Biochemist: The target is large ribosomal subunit protein uL10 from Candidatus Wildermuthbacteria, possibly just one domain of it: MPKTKAQKATTLKGLGEHVEKQHSILFINYKGIKVKELLVLRKQLKDLGAKLQVAKKTLLKKALQEKGIDMDLKGMEGQIAAIFSFQDAFSPIKSVAAFAKTAENIKILGGYIESQVRDERAMKEIASLPSKEELLGRLVGSIASPMSGFLTVMQGNIKGLVVALNAIANK

The starting minibinder is: SEEDRAYDLMDYAQMILNLVKQPDFSEDNEDIVEQIEEILKELSDEEFEQLLEMLRDDLEPELYRKARRILRRIFRRVRRRQ

Computed backbone of the complex, before any changes:
């Protein structure tokens, strides 16, 4: 049927757009998950600026290849979904990993992040990292005051160095 | 957006396919029926008919006719509860 070929072309175009726009891709097997749990996961991911999309391996592989990503999907079994992160590359991965701890039937299969193909172990390790916001909050709190002083010293303020040496000597 | 909704419908259709293809699929299987209800709650009348068209190409004709009959019954029940 021409309708079936047109549907595949539309799906492939949509996948290609997601592959183009993504900051990360996570692949999962959701075989056996209860629909209610999968719908909850979809809503959580949408709130994080991500999209869970169910697609056949052949279409996923074709969309990846058209965007220059050579990823071996042969080892991926079961019912496969791709999770495209469009805002923060890490928050959706962390969310899925947390969800998988409480849901019996979600398995992380691998992904694509920082322009590298990653296996299951690598994606799980990435999920355990502190959030970008948490790291930035720690850095701002730690270094906000010294940066001004550091720049002044770097600009070669010899007068300040002489004053500091005199202060030490007069003790 | 309209494109995002079209992709949602394709995902819902695949979820229905997964349930319909189970060997214990029947209108008497309360677990499968309940999971179908959860999906169909998300659909408008037009989207439900579009979903049925998507299933036609992926199912053997006899299974499609069985699935369509059961899905229409479930969908009417879901709409009455809403």
């Amino acid at each position: 049927m021409p309708k079936t070929k047109a549907q595949k072309a539309t799906t492939l175009k949509g996948l290609g757009e997601h592959v183009e726009k993504q900051h990360s891709i996570l692949f999962i097997n959701y075989k056996g998950i209860k629909v209610k749990e999968l719908l909850v996961l979809r809503k959580q991911l949408k709130d994080l600026g991500a999209k869970l999309q169910v697609a056949k391996k052949t279409l996923l592989k074709k969309a990846l290849q058209e965007k220059g990503i050579d990823m071996d999907l042969k080892g991926m079994e079961g019912q496969i979904a791709a999770i495209f992160s469009f805002q923060d590359a890490f928050s959706p991965i962390k969310s899925v990993a947390a969800f998988a701890k409480t849901a019996e039937n979600i398995k992380i299969l691998g992904g694509y992040i920082e322009s590298q193909v990653r296996d299951e172990r690598a994606m799980k390790e990435i999920a355990s990292l502190p959030s970008k916001e948490e790291l930035l909050g720690r850095l701002v709190g730690s270094i906000a005051s010294p940066m001004s002083g550091f720049l002044t010293v770097m600009q070669g303020n010899i007068k300040g160095l002489v004053v500091a040496l005199n202060a030490i000597a007069n003790k | 957006s309209e494109e995002d909704r079209a992709y949602d419908l394709m995902d819902y259709a695949q979820m229905i396919l997964n349930l319909v293809k189970q060997p214990d699929f029947s209108e008497d299987n309360e677990d499968i029926v309940e999971q179908i209800e959860e999906i169909l709650k998300e659909l408008s009348d037009e989207e439900f008919e579009q979903l049925l068209e998507m299933l036609r190409d992926d199912l053997e004709p006899e299974l499609y006719r069985k699935a369509r009959r059961i899905l229409r019954r479930i969908f009417r029940r879901v709409r009455r509860r809403q």

Structural biologist: All the structures and binding changes here are computed predictions, not experimental observations.

Biochemist: Does Tyr7→His + Asp8→Glu + Met10→Phe weaken or strengthen the binder's grip?

Structural biologist: Weakens it greatly, by prediction. In the starting design's first helix, Tyr7 lies against target Gly14 and His18, Asp8 forms salt bridges with target Arg42 and Lys51, and Met10 touches target Thr11. The mutant cannot be placed reliably, so no single edit can be blamed.

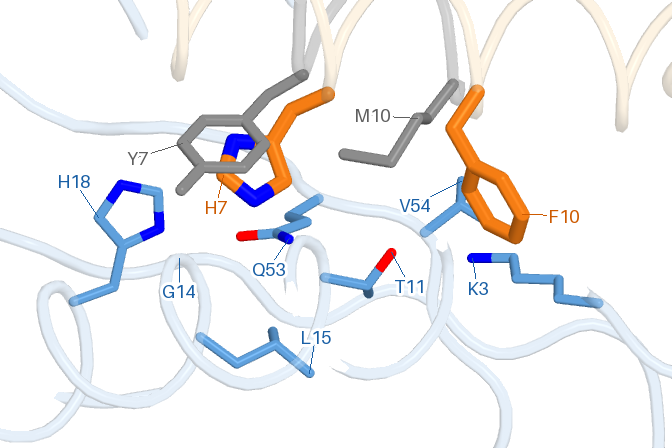
Tyr7→His and Met10→Phe near target Thr11, Gly14 and His18, with old side chains gray, new ones orange and target residues blue. Only one of the repeated predictions is pictured each time, with dashes for its possible hydrogen bonds; only those that persist from model to model count as bonds in the text.

Biochemist: Tighter or looser binding after Glu3→Lys + Glu38→Asp + Met54→Tyr?

Structural biologist: Tighter, as modelled, so this becomes the parent for further edits. Glu3 sits near the like-charged target Glu17, and lysine turns that probable repulsion into a salt bridge. In the second helix, Asp38 settles against target Val35 and Lys36, while in the third, Tyr54 meets target Gln7. Binder Glu34 also pairs with target Lys36. Any of these may contribute.

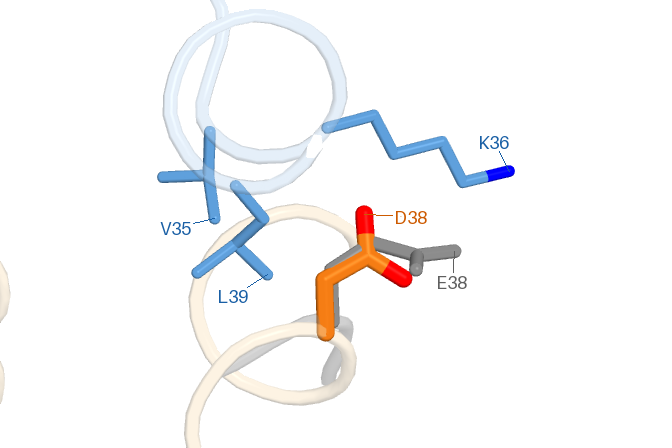
Glu38→Asp beside target Val35, Lys36 and Leu39.

Biochemist: Summarise the consequence of Gln35→Asn + Asp57→Ser + Asp58→Glu.

Structural biologist: Reduced predicted binding, so the parent stays. Asn35 keeps the hydrogen bond to target Val35's backbone but leaves target Lys34. Ser57 loses aspartate's hydrogen bond to target Gln7, and Glu58 only grazes the target. Binder Asn18 also loses its bond to target Gln79. Together, these losses may explain the decline.

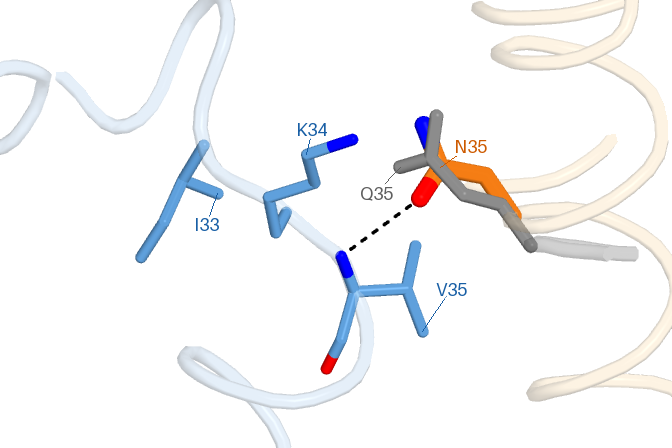
Gln35→Asn beside target Ile33, Lys34 and Val35.

Biochemist: Is Asp58→Glu alone likely to hurt the interaction?

Structural biologist: Yes, it is predicted to hurt badly. Asp58 only brushes target Lys56, whereas the longer glutamate forms a salt bridge with it. Binder Met10 slips off target Thr10, but the contacts don't explain so large a drop.

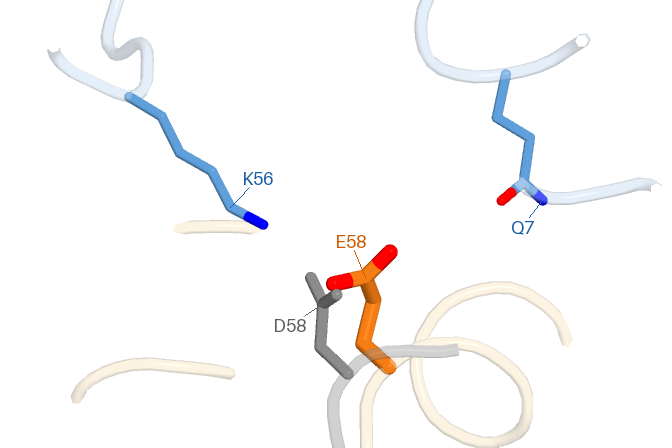
Asp58→Glu with target Gln7 and Lys56.

Biochemist: Indicate whether Asp8→Gly + Asp11→Thr + Tyr54→Glu raises, lowers or preserves binding.

Structural biologist: Lowers it sharply in the prediction, leaving no dependable pose. The parent's Asp11 pairs with target Arg42, rests against target Gln53 and Val54, and hydrogen-bonds to that valine's backbone. The mutant removes both acids facing Arg42 and the ring against target Gln7. Glycine may also destabilise the helix.

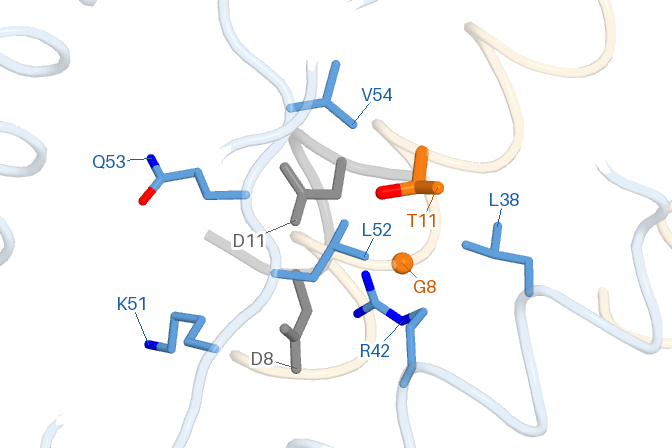
Asp11→Thr and Asp8→Gly near target Arg42, Lys51 and Val54.

Biochemist: Does Leu19→Phe favour binding or disfavour it?

Structural biologist: Favours it, computationally, and this is the new parent. Leu19, in the first helix, hardly reaches target Val35. The larger ring presses against it, probably burying more hydrophobic surface. Binder Glu42 and Asp57 also settle onto target Leu39 and Gln7, respectively, though binder Glu34 loses its salt bridge.

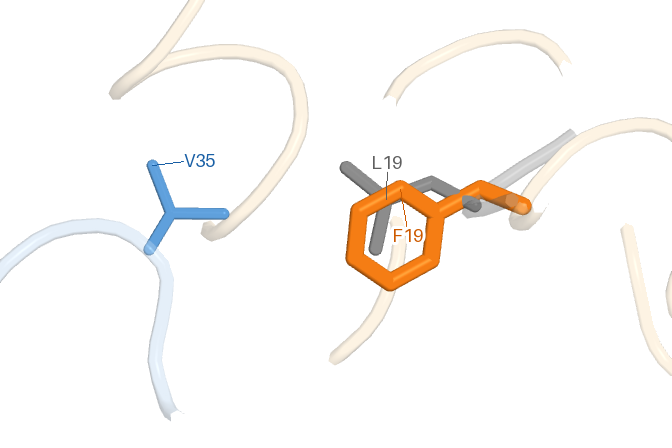
Leu19→Phe beside target Val35.

Biochemist: Does Asp57→Glu weaken or strengthen the grip?

Structural biologist: Neither, the predicted grip is essentially unchanged, and Asp57 stays. Glutamate gives up contact with target Lys3 but keeps the hydrogen bond and contact with target Gln7, suggesting that either acid can serve here.

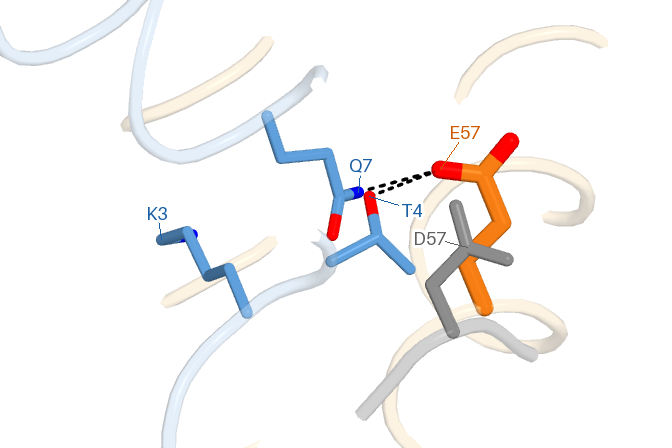
Asp57→Glu with target Lys3, Thr4 and Gln7.

Biochemist: Tighter or looser after Asp11→Glu + Asp38→Trp + Asp57→Thr?

Structural biologist: Much looser, as modelled. Glu11 keeps the salt bridge and backbone bond, and Trp38 still touches target Val35 and Lys36, but Thr57 makes no lasting contact. Binder Tyr7, Gln14 and Asn18 lose their links to target His18, Val54 and Tyr30, respectively. Perhaps the longer acid displaces the first helix, though it isn't tested alone.

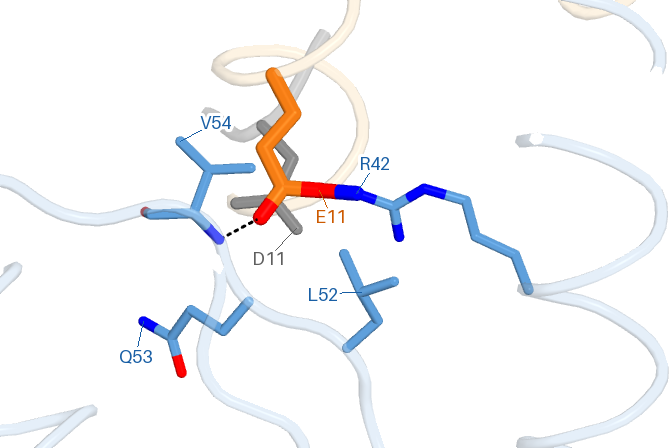
Asp11→Glu with target Arg42, Gln53 and Val54.

Biochemist: What is the consequence of Asp8→Phe + Phe19→Tyr + Glu53→His?

Structural biologist: Greatly reduced predicted binding, with no trustworthy pose. The edits remove the acids pairing with target Arg42, Lys51 and Lys3, and add a polar hydroxyl to the ring that meets target Val35. Their separate effects are unclear.

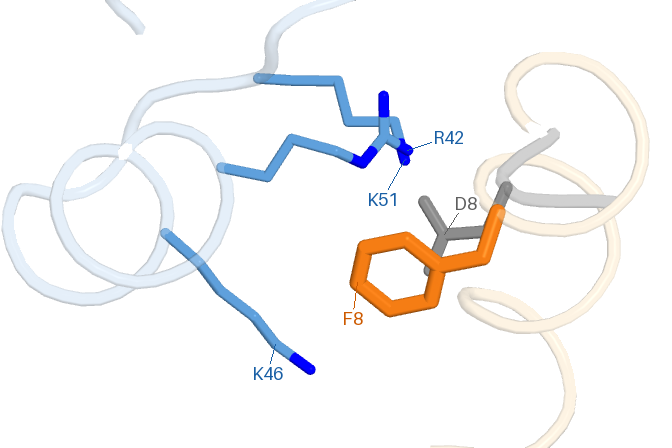
Asp8→Phe, overlaid on the parent's pose, near target Arg42, Lys46 and Lys51.

Biochemist: Is Lys3→Phe + Gln35→Asp + Asp38→Ser likely to hurt?

Structural biologist: Yes, severely, the prediction says. Phe3 cannot pair with target Glu17, and Ser38 loses target Lys36. Asp35 gains a salt bridge to target Lys34, but binder Asp31 loses its own, so that looks like an exchange rather than a gain.

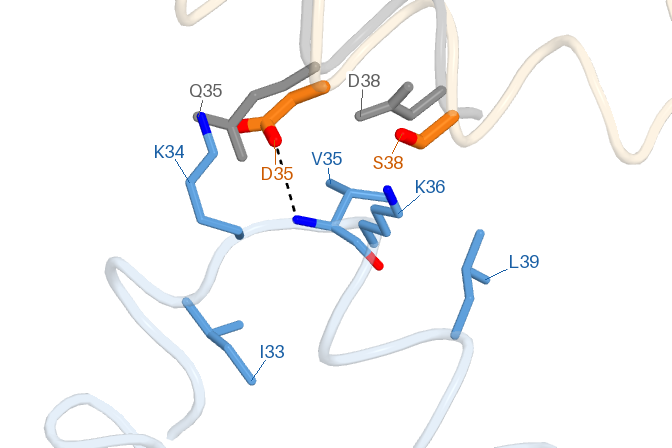
Gln35→Asp and Asp38→Ser near target Lys34, Val35 and Lys36.

Biochemist: Does Asp8→Leu raise, lower or preserve binding?

Structural biologist: Lowers it, by prediction. Leucine leans on target Arg42 but forms no salt bridges, although binder Asp4 takes over target Lys51. Binder Tyr7 loses target His18, and binder Asp57 loses contact with target Lys3 and Gln7. The cost may reflect that wider loosening as much as the missing charge.

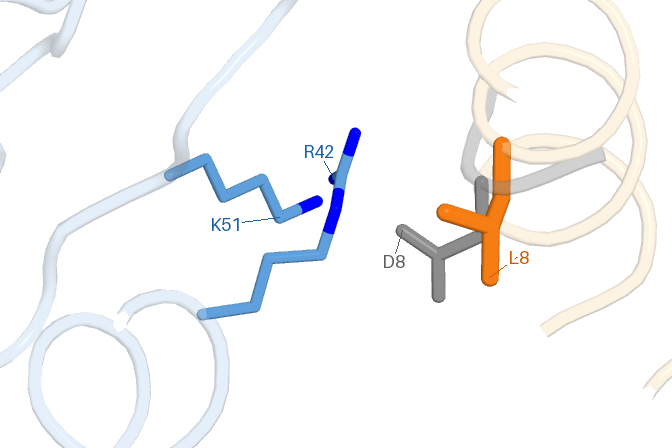
Asp8→Leu with target Arg42 and Lys51.

Biochemist: Does Tyr7→Ala + Asp11→Met + Asp57→Phe favour binding or disfavour it?

Structural biologist: Strongly disfavours it in the model. Ala7 touches target Gln53 but abandons target Gly14, Glu17 and His18. Met11 meets target Leu38, Arg42 and Val54 without the salt bridge or backbone bond. Phe57 trades the hydrogen bond to target Gln7 for contact with target Thr4. Hydrophobic contact seems a poor substitute for these polar links, even with binder Tyr12 now bonding to target Arg42.

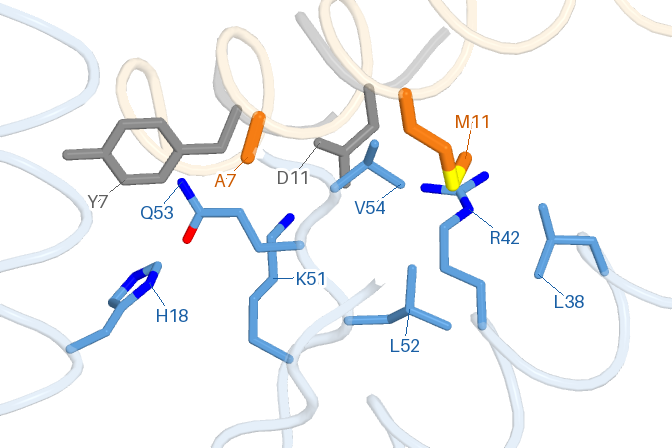
Asp11→Met and Tyr7→Ala near target His18, Arg42, Gln53 and Val54.

Biochemist: Does Asp4→Leu + Asn18→Lys + Glu53→Met weaken or strengthen the grip?

Structural biologist: Weakens it greatly, as computed, and the pose becomes uncertain. In the parent, Asp4 only skims target Lys51, Asn18 hydrogen-bonds to target Tyr30 and touches target Gln79, and Glu53 pairs with target Lys3. Losing acids and adding lysine may suit this lysine-rich surface poorly.

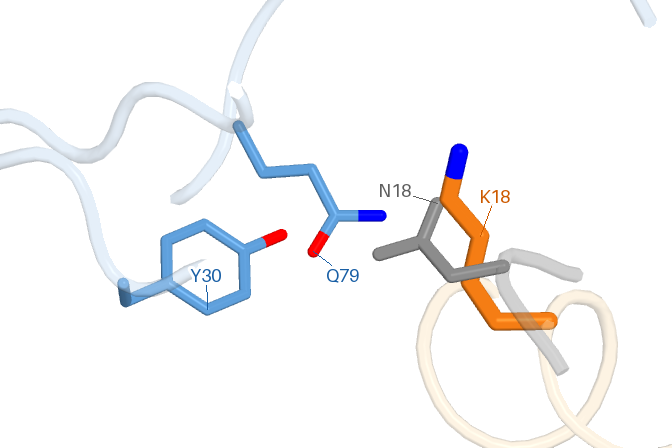
Asn18→Lys with target Tyr30 and Gln79.

Biochemist: Tighter or looser after Asp4→Glu + Tyr7→Leu + Glu42→Ile?

Structural biologist: Tighter, by prediction, making this the parent. The longer Glu4 forms a salt bridge with target Lys51. Leu7 stays against target Gly14 while giving up target His18 and the hydrogen bond to target Glu17. Ile42 offers target Leu39 a hydrophobic partner in place of an acid. Binder Met10 gains target Thr11, and binder Asp58 pairs with target Lys56. The credit cannot be divided.

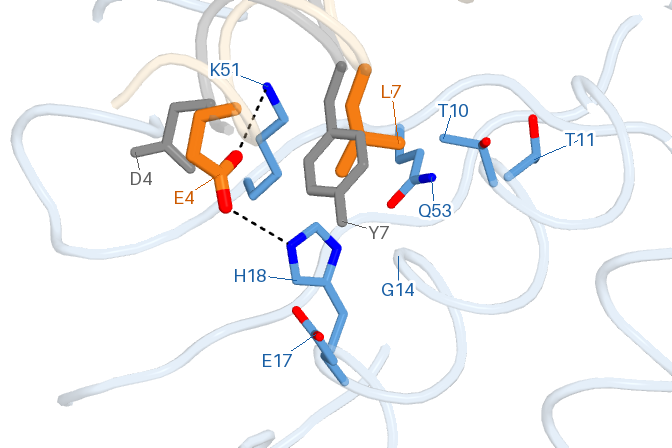
Tyr7→Leu and Asp4→Glu near target Gly14, His18 and Lys51.

Biochemist: And the consequence of Asp8→Tyr + Gln35→Asn + Asp38→Trp?

Structural biologist: Enhanced predicted binding, and the edits are kept. Trp38 spreads across target Val35, Lys36 and now Leu39, plausibly covering that largely hydrophobic patch better. Asn35 retains the backbone bond, and binder Glu2 and Lys3 gain contacts around target Thr10, Lys13 and Gly14. Tyr8 has no stable partner, so Asp8's salt bridges appear dispensable here. Asn35 and Trp38 both occur in earlier, poorer mutants, so accompanying edits seem to matter.

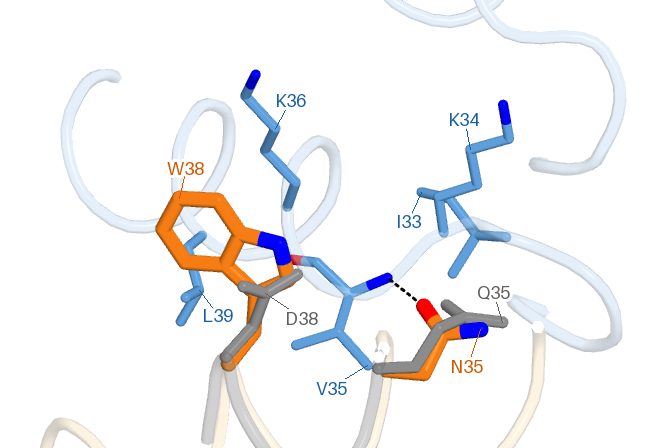
Asp38→Trp and Gln35→Asn near target Val35, Lys36 and Leu39.

Biochemist: Which design is best overall?

Structural biologist: That last mutant, predicted to bind far better than the start, with a confidently modelled interface: SEKERALYLMDYAQMILNFVKQPDFSEDNEDIVENIEWILKILSDEEFEQLLEYLRDDLEPELYRKARRILRRIFRRVRRRQ

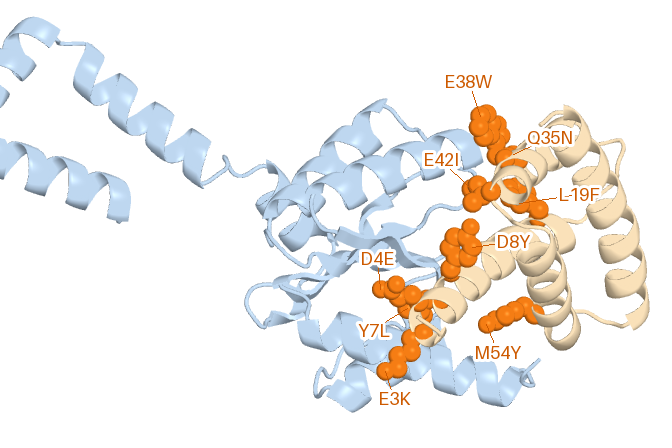
The final complex, with the target pale blue, the binder pale orange and side chains that differ from the start as orange spheres.

Biochemist: What does this target want from a binder?

Structural biologist: The predictions favour hydrophobic cover over target Val35, Leu38 and Leu39, supplied by binder Met15, Phe19, Trp38, Ile39 and Ile42. Only Phe19's benefit is shown in isolation. Binder Leu7 and Met10 provide similar cover around target Thr11.

They also favour well-placed polar partners: Lys3 for target Glu17, Asp11 for target Arg42 and the Val54 backbone, Asn18 for target Tyr30 and Gln79, and an amide at binder position 35 for target Val35's backbone. In the third helix, either acid suits position 57, while aspartate is preferred at 58, facing target Lys56.

They argue against glutamate at 58 and leucine at 8. Replacing Asp11, Asn18 or Glu53 also looks risky, though those edits always come in combination. A new salt bridge is not enough to predict tighter binding, so judge each edit by the whole interface.